The target is the cold shock-like protein CspA, a member of a family of small β-barrel proteins that bind single-stranded nucleic acids.

Target sequence: MFKGKVKWFNFQKGYGFITPEDGSKDVFVHRSAVEKAGLSQLSEGQDVSFEKSNNKGKTSAVNLKVE

The site is an exposed face of the target's strands and the neighbouring loops, against which a 94-residue minibinder lays its second and third helices.

Starting binder sequence: SMLKKKIILTLKLLLKLVKKMKKASKEPNRDIESLEGFVEDLLEVVENSEDTEEENEENAENLEIIFDLAEYTVRKESPELQKEFKEIVKLFNQ

Modelled complex:
């Protein structure tokens, strides 16, 4: 499990990025992961926890939780 | 195809822009290095991809995502380079 802050999220485009707390590379997050977490939005600066999922070499945030 | 070559050219231009951002930064900057990583990774993927409509469309979609990350990073860390970034985006969209 990883922790980070929402860097930005564009709901119209359906994606954004999370800046991990550990200083590693930003992590892509898709709107589907936000919706699966029961969230209507992600706000810049929001503290979150998440897991990383790799699909075709592309790492995405999944299992989001707002903290 | 023209699209694959255009994606590669655009990524190389973005990488040059990132290197200018790194040079202008007085200290290592995590956001600039993260952007560099995304640009380098996609460039490698595209250079090794098949020249098919499906792969070219997927790579172009990923480039658009990188454009959004780059716009954010340029605006926050190197606003003096915003015009150059916009020219790169404009060139890709022509």
């Amino acid at each position: 499990m990883f922790k980070g802050k929402v860097k930005w999220f564009n709901f119209q485009k359906g994606y954004g990025f999370i800046t991990p707390e550990d200083g590693s590379k930003d992590v892509f997050v898709h709107r589907s992961a936000v919706e699966k977490a029961g969230l209507s939005q992600l706000s810049e600066g929001q503290d979150v926890s998440f897991e990383k999922s790799n699909n075709k070499g592309k790492t995405s945030a999944v299992n989001l939780k707002v903290e | 195809s023209m699209l694959k070559k255009k994606i590669i050219l655009t990524l190389k231009l973005l990488l040059k822009l990132v290197k200018k951002m790194k040079k202008a930064s007085k200290e290592p900057n995590r956001d600039i290095e993260s952007l560099e990583g995304f640009v380098e990774d996609l460039l490698e993927v595209v250079e090794n991809s098949e020249d098919t409509e499906e792969e070219n469309e997927e790579n172009a979609e990923n480039l658009e995502i990188i454009f959004d990350l780059a716009e954010y990073t340029v605006r926050k860390e190197s606003p003096e380079l915003q015009k150059e970034f916009k020219e790169i985006v404009k060139l890709f969209n022509q």

At the outset, binder Phe38, Ile65, Leu69 and Tyr72 cover an aromatic patch formed by target Trp8, Tyr15, Phe17 and Phe28. Around it, binder Arg30, Asp31, Asp41 and Asp68 form salt bridges with target Asp26, Lys7, Lys25 and Lys13, respectively. Nothing here is measured; every structure and outcome is a prediction. Each mutant is made from, and compared with, the best binder so far, called the template.

## Mutant 1

What Glu64→Asp produces is weaker predicted binding. Both side chains at this helix 3 position only graze target Tyr15, so the contacts do not explain the loss. Aspartate's lower helix propensity may contribute.

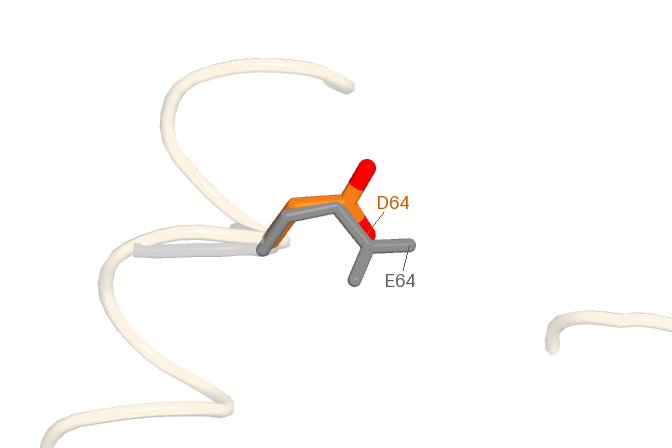
Glu64→Asp, with the old side chain gray and the new one orange; target residues, blue in the close-ups, are too distant to be drawn here. Dashes in these pictures mark polar contacts in a single prediction; the text goes by what most predictions agree on, which may be fewer bonds.

## Mutant 2

Against the template, Arg30→Pro/Asn62→Gln/Ile65→Pro loses on predicted affinity. Position 30 gives up its contacts, including the salt bridge to target Asp26, and Gln62 rests against target Lys58 without the former hydrogen bond. Pro65 still meets the aromatic patch, but proline lacks a backbone amide hydrogen and may disturb helices 2 and 3. The three effects cannot be separated.

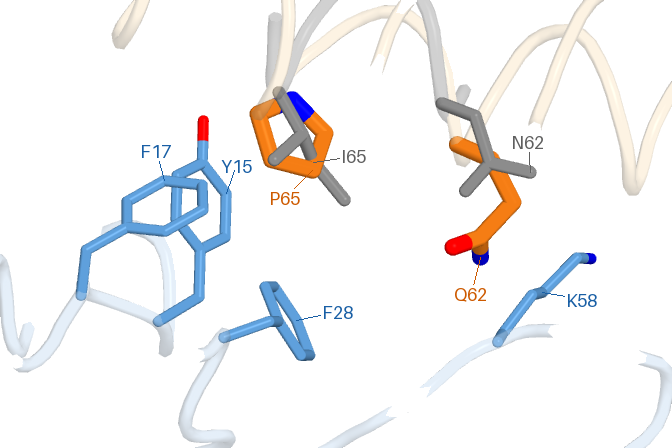
Ile65→Pro and Asn62→Gln, with target Tyr15, Phe17, Phe28 and Lys58.

## Mutant 3

Relative to the template, Ile66→Tyr is predicted to strengthen the association. Ile66, in helix 3, has no lasting contact with the target, whereas tyrosine packs against target Phe17. The longer aromatic side chain probably covers more of the patch. This mutant becomes the template.

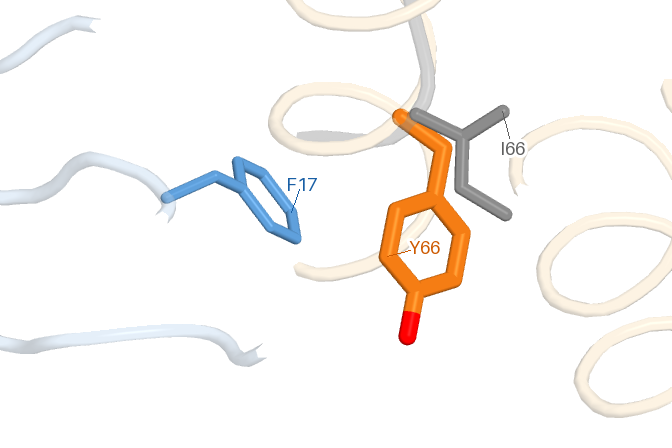
Ile66→Tyr beside target Phe17.

## Mutant 4

For Asp68→Glu, computed binding is far weaker than that of the template. Asp68, in helix 3, lies against target Trp8, Lys13 and Tyr15, pairing with the lysine and hydrogen bonding to the tyrosine. Glutamate keeps the salt bridge but loses the packing against Lys13, and hydrogen bonds to target Asn10 in place of Tyr15. Since the charge is unchanged, side-chain length appears to matter.

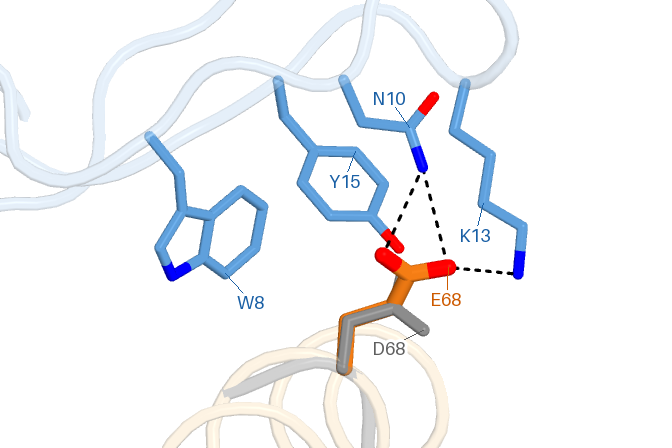
Asp68→Glu among target Trp8, Asn10, Lys13 and Tyr15.

## Mutant 5

Gly37→Asp/Phe38→Arg/Ile65→Gly produces much weaker predicted binding. The mutant cannot be placed reliably on the target, so its contacts are unknown. In the template, Phe38 and Ile65 both touch target Phe17, and removing two nonpolar contacts together plausibly undermines the interface.

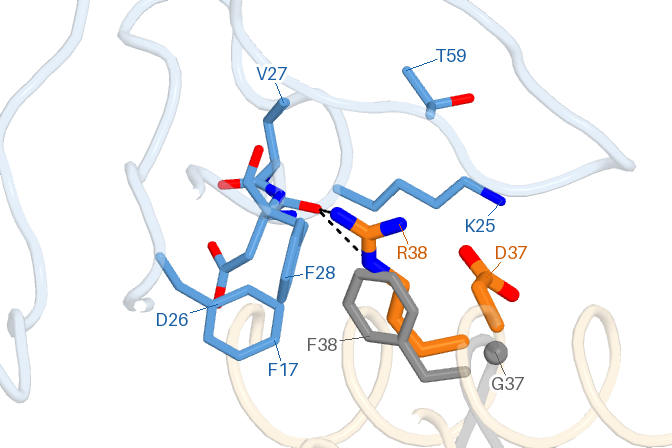
Phe38→Arg and Gly37→Asp, with target residues including Phe17, Lys25 and Asp26.

## Mutant 6

Against the template, Gly37→Trp/Glu64→Phe/Ile65→Lys loses heavily on predicted affinity. No dependable binding arrangement emerges. A charge facing the aromatic patch at position 65, or added bulk where Gly37 only brushes target Lys25, could be responsible, but neither is tested alone.

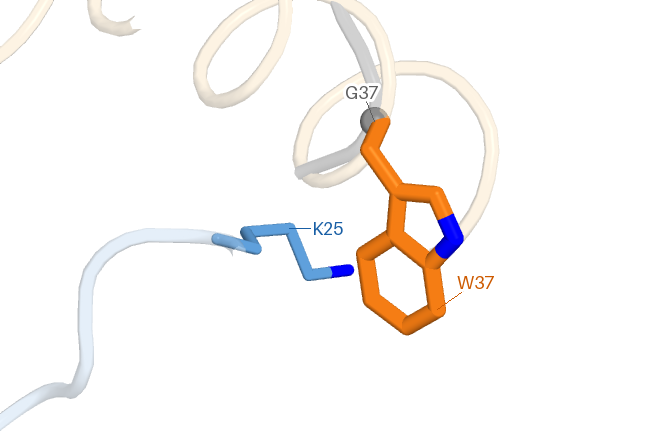
Gly37→Trp near target Lys25, with the mutant superimposed on the template's pose.

## Mutant 7

Relative to the template, Val46→Ala/Tyr66→Ile/Glu87→Lys weakens the modelled association. Binder positions 46 and 87 make no persistent target contact before or after. Restoring Ile66 removes its position's packing against target Phe17, the likeliest cause given mutant 3, although binder Ser34 gains a hydrogen bond to target Asp26.

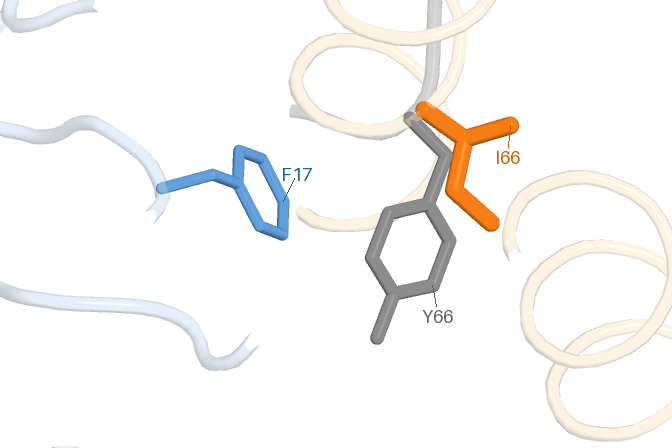
Tyr66→Ile beside target Phe17.

## Mutant 8

For Glu27→Lys, predicted binding is about on par with that of the template. Neither residue at this binder loop position steadily engages the target, which may explain why the charge reversal is tolerated. The template keeps Glu27.

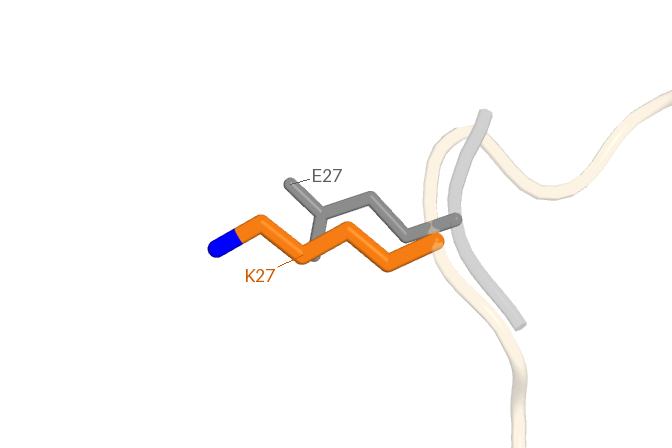
Glu27→Lys, with no target residue near enough to draw.

## Mutant 9

What Arg30→Ala/Ile65→Glu/Leu69→Met produces is far weaker computed binding. Ala30 lacks arginine's hydrogen bonds to target Thr19 and Ser24 and its salt bridge to Asp26. Met69 keeps target Phe17 but exchanges Lys7 and Trp8 for Asp26, while binder positions 65 and 66 both lose Phe17. New salt bridges join binder Glu65 to target Lys58, and binder Glu55 and Glu58 to target Lys56, but apparently cannot make up for these losses.

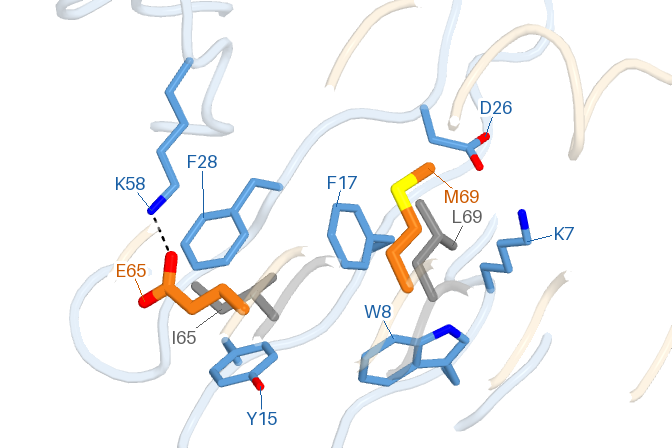
Ile65→Glu and Leu69→Met, with target residues including Trp8, Tyr15, Phe17, Phe28 and Lys58.

## Mutant 10

Against the template, Ile65→Tyr loses by a wide margin on predicted affinity. Isoleucine spans target Tyr15, Phe17 and Phe28 from helix 3, whereas tyrosine lets go of Phe17 and reaches Lys58. Binder Glu58 also gains a salt bridge to target Lys56. A compact aliphatic side chain seems to fit among the three rings better than a bulky phenol.

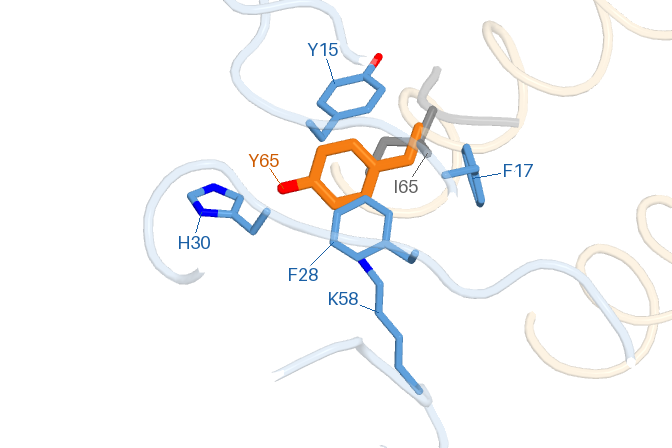
Ile65→Tyr, with target Tyr15, Phe17, Phe28, His30 and Lys58.

## Mutant 11

Relative to the template, Ser34→His/Phe38→His/Tyr72→His is expected to weaken the association greatly. The complex is too uncertain for new contacts to be assigned. In the template, Ser34 hydrogen bonds to the backbone of target Asp26, Phe38 covers target Phe17, Lys25 and Asp26, and Tyr72 meets target Lys7 and Trp8. Histidine may be too large at the first position or too polar at the others.

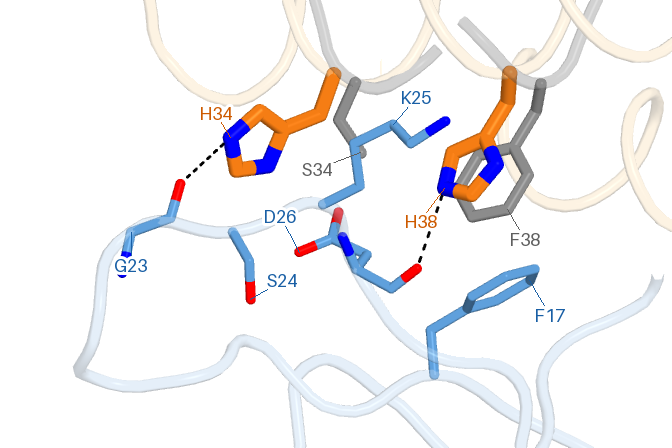
Phe38→His and Ser34→His, with target Phe17, Gly23, Ser24, Lys25 and Asp26.

## Mutant 12

For Ile8→Leu/Leu81→Phe/Lys86→Asp, computed binding is stronger than that of the template. These binder positions lie in helix 1, a loop and helix 4, and none holds a contact with the target in either design. Contacts therefore offer no explanation, although an effect on the binder's own fold is possible. All three changes are carried forward.

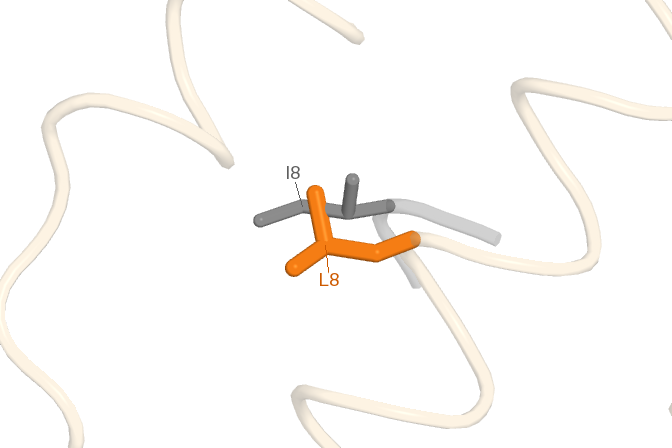
Ile8→Leu, with no target residue within drawing distance.

## Mutant 13

Phe38→Ile produces tighter predicted binding. This helix 2 position keeps its packing against target Lys25 and Asp26 but no longer reaches Phe17, which binder Ile65, Tyr66 and Leu69 still cover. Binder Glu58 gains a salt bridge to target Lys56, and binder Asn62 adds packing against target Lys58. The smaller side chain may let helix 3 settle more closely. Ile38 enters the template.

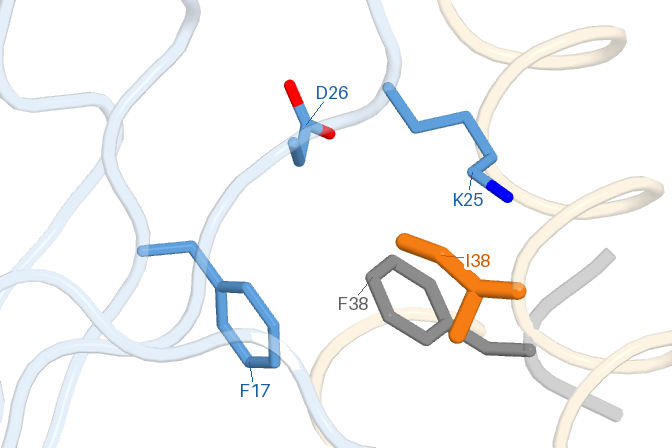
Phe38→Ile, with target Phe17, Lys25 and Asp26.

## Mutant 14

Against the template, Ile38→Trp loses markedly on computed affinity. Tryptophan adds contacts with target Phe17, Lys58 and Thr59 and a hydrogen bond to the Asp26 backbone. However, binder Asn62 no longer packs against target Lys58, nor binder Leu69 against target Lys7. The large loss suggests that the indole makes its contacts at the expense of the surrounding fit.

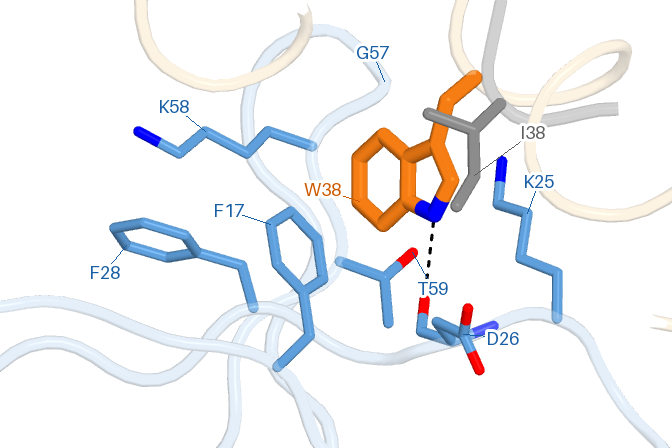
Ile38→Trp, with target residues including Phe17, Lys25, Asp26, Lys58 and Thr59.

## Mutant 15

Relative to the template, Arg30→Lys/Glu58→Gln/Asp68→Val greatly weakens the predicted association. The salt bridges to target Asp26, Lys56 and Lys13 all disappear. Lys30 makes no stable contact despite retaining a positive charge, and Val68 touches only target Trp8. Loss of the polar rim is the probable cause, though no single change can be blamed.

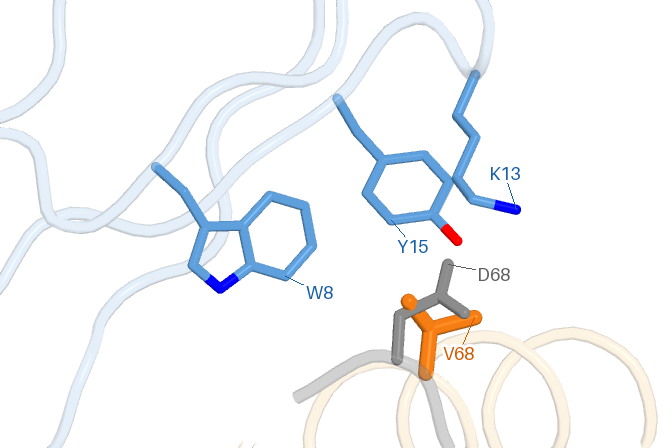
Asp68→Val, with target Trp8, Lys13 and Tyr15.

## Mutant 16

For Ile65→Tyr, now made alongside Ile38, predicted binding is weaker than that of the template. Tyrosine again keeps target Tyr15 and Phe28 while trading Phe17 for Lys58. The penalty is smaller than in mutant 10, but isoleucine is preferred in both backgrounds and is retained.

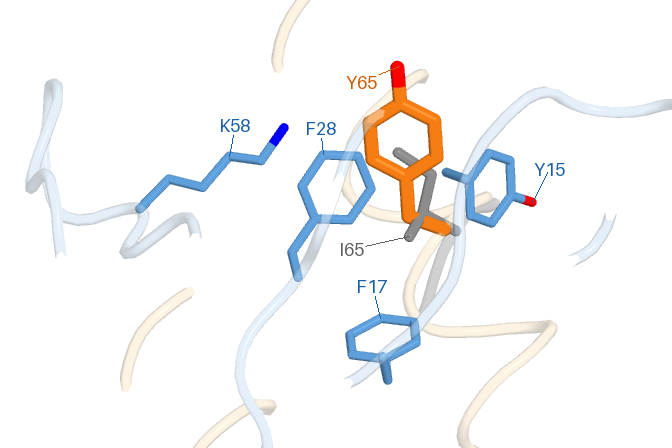
Ile65→Tyr, with target Tyr15, Phe17, Phe28 and Lys58.

## Final design

The best design is mutant 13, which carries Ile8→Leu/Phe38→Ile/Ile66→Tyr/Leu81→Phe/Lys86→Asp relative to the start. It is predicted to bind far better than the starting binder, and its interface is modelled with confidence.

Final binder sequence: SMLKKKILLTLKLLLKLVKKMKKASKEPNRDIESLEGIVEDLLEVVENSEDTEEENEENAENLEIYFDLAEYTVRKESPEFQKEFDEIVKLFNQ

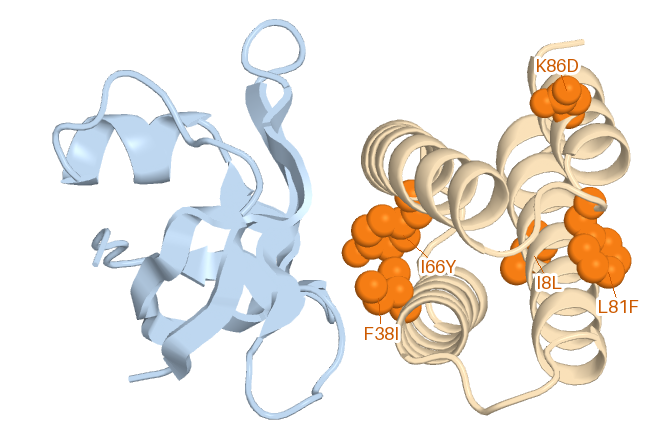
The whole final complex, with the target pale blue, the binder pale orange and side chains that differ from the start as orange spheres.

The predictions favor a closely fitted, largely nonpolar cover over the target's aromatic patch. On the binder, this means compact isoleucine at 65, tyrosine at 66 to reach target Phe17, and isoleucine rather than a large ring at 38, against target Lys25 and Asp26. Binder Leu69 and Tyr72 extend the cover toward target Lys7 and Trp8, although neither is changed alone.

At the rim, the predictions favor a short acid, Asp68, that engages both target Lys13 and Tyr15. Support for binder Arg30 and Ser34 at target Asp26, and for binder Glu58 and Asn62 at target Lys56 and Lys58, is less direct because they are changed only in combinations. The clearest changes to avoid are tryptophan at 38, tyrosine at 65 and glutamate at 68. Combinations that put proline in the contacting helices, or charge at 38 or 65, also lower predicted affinity, and extra contacts or salt bridges appear not to compensate for a disturbed central fit.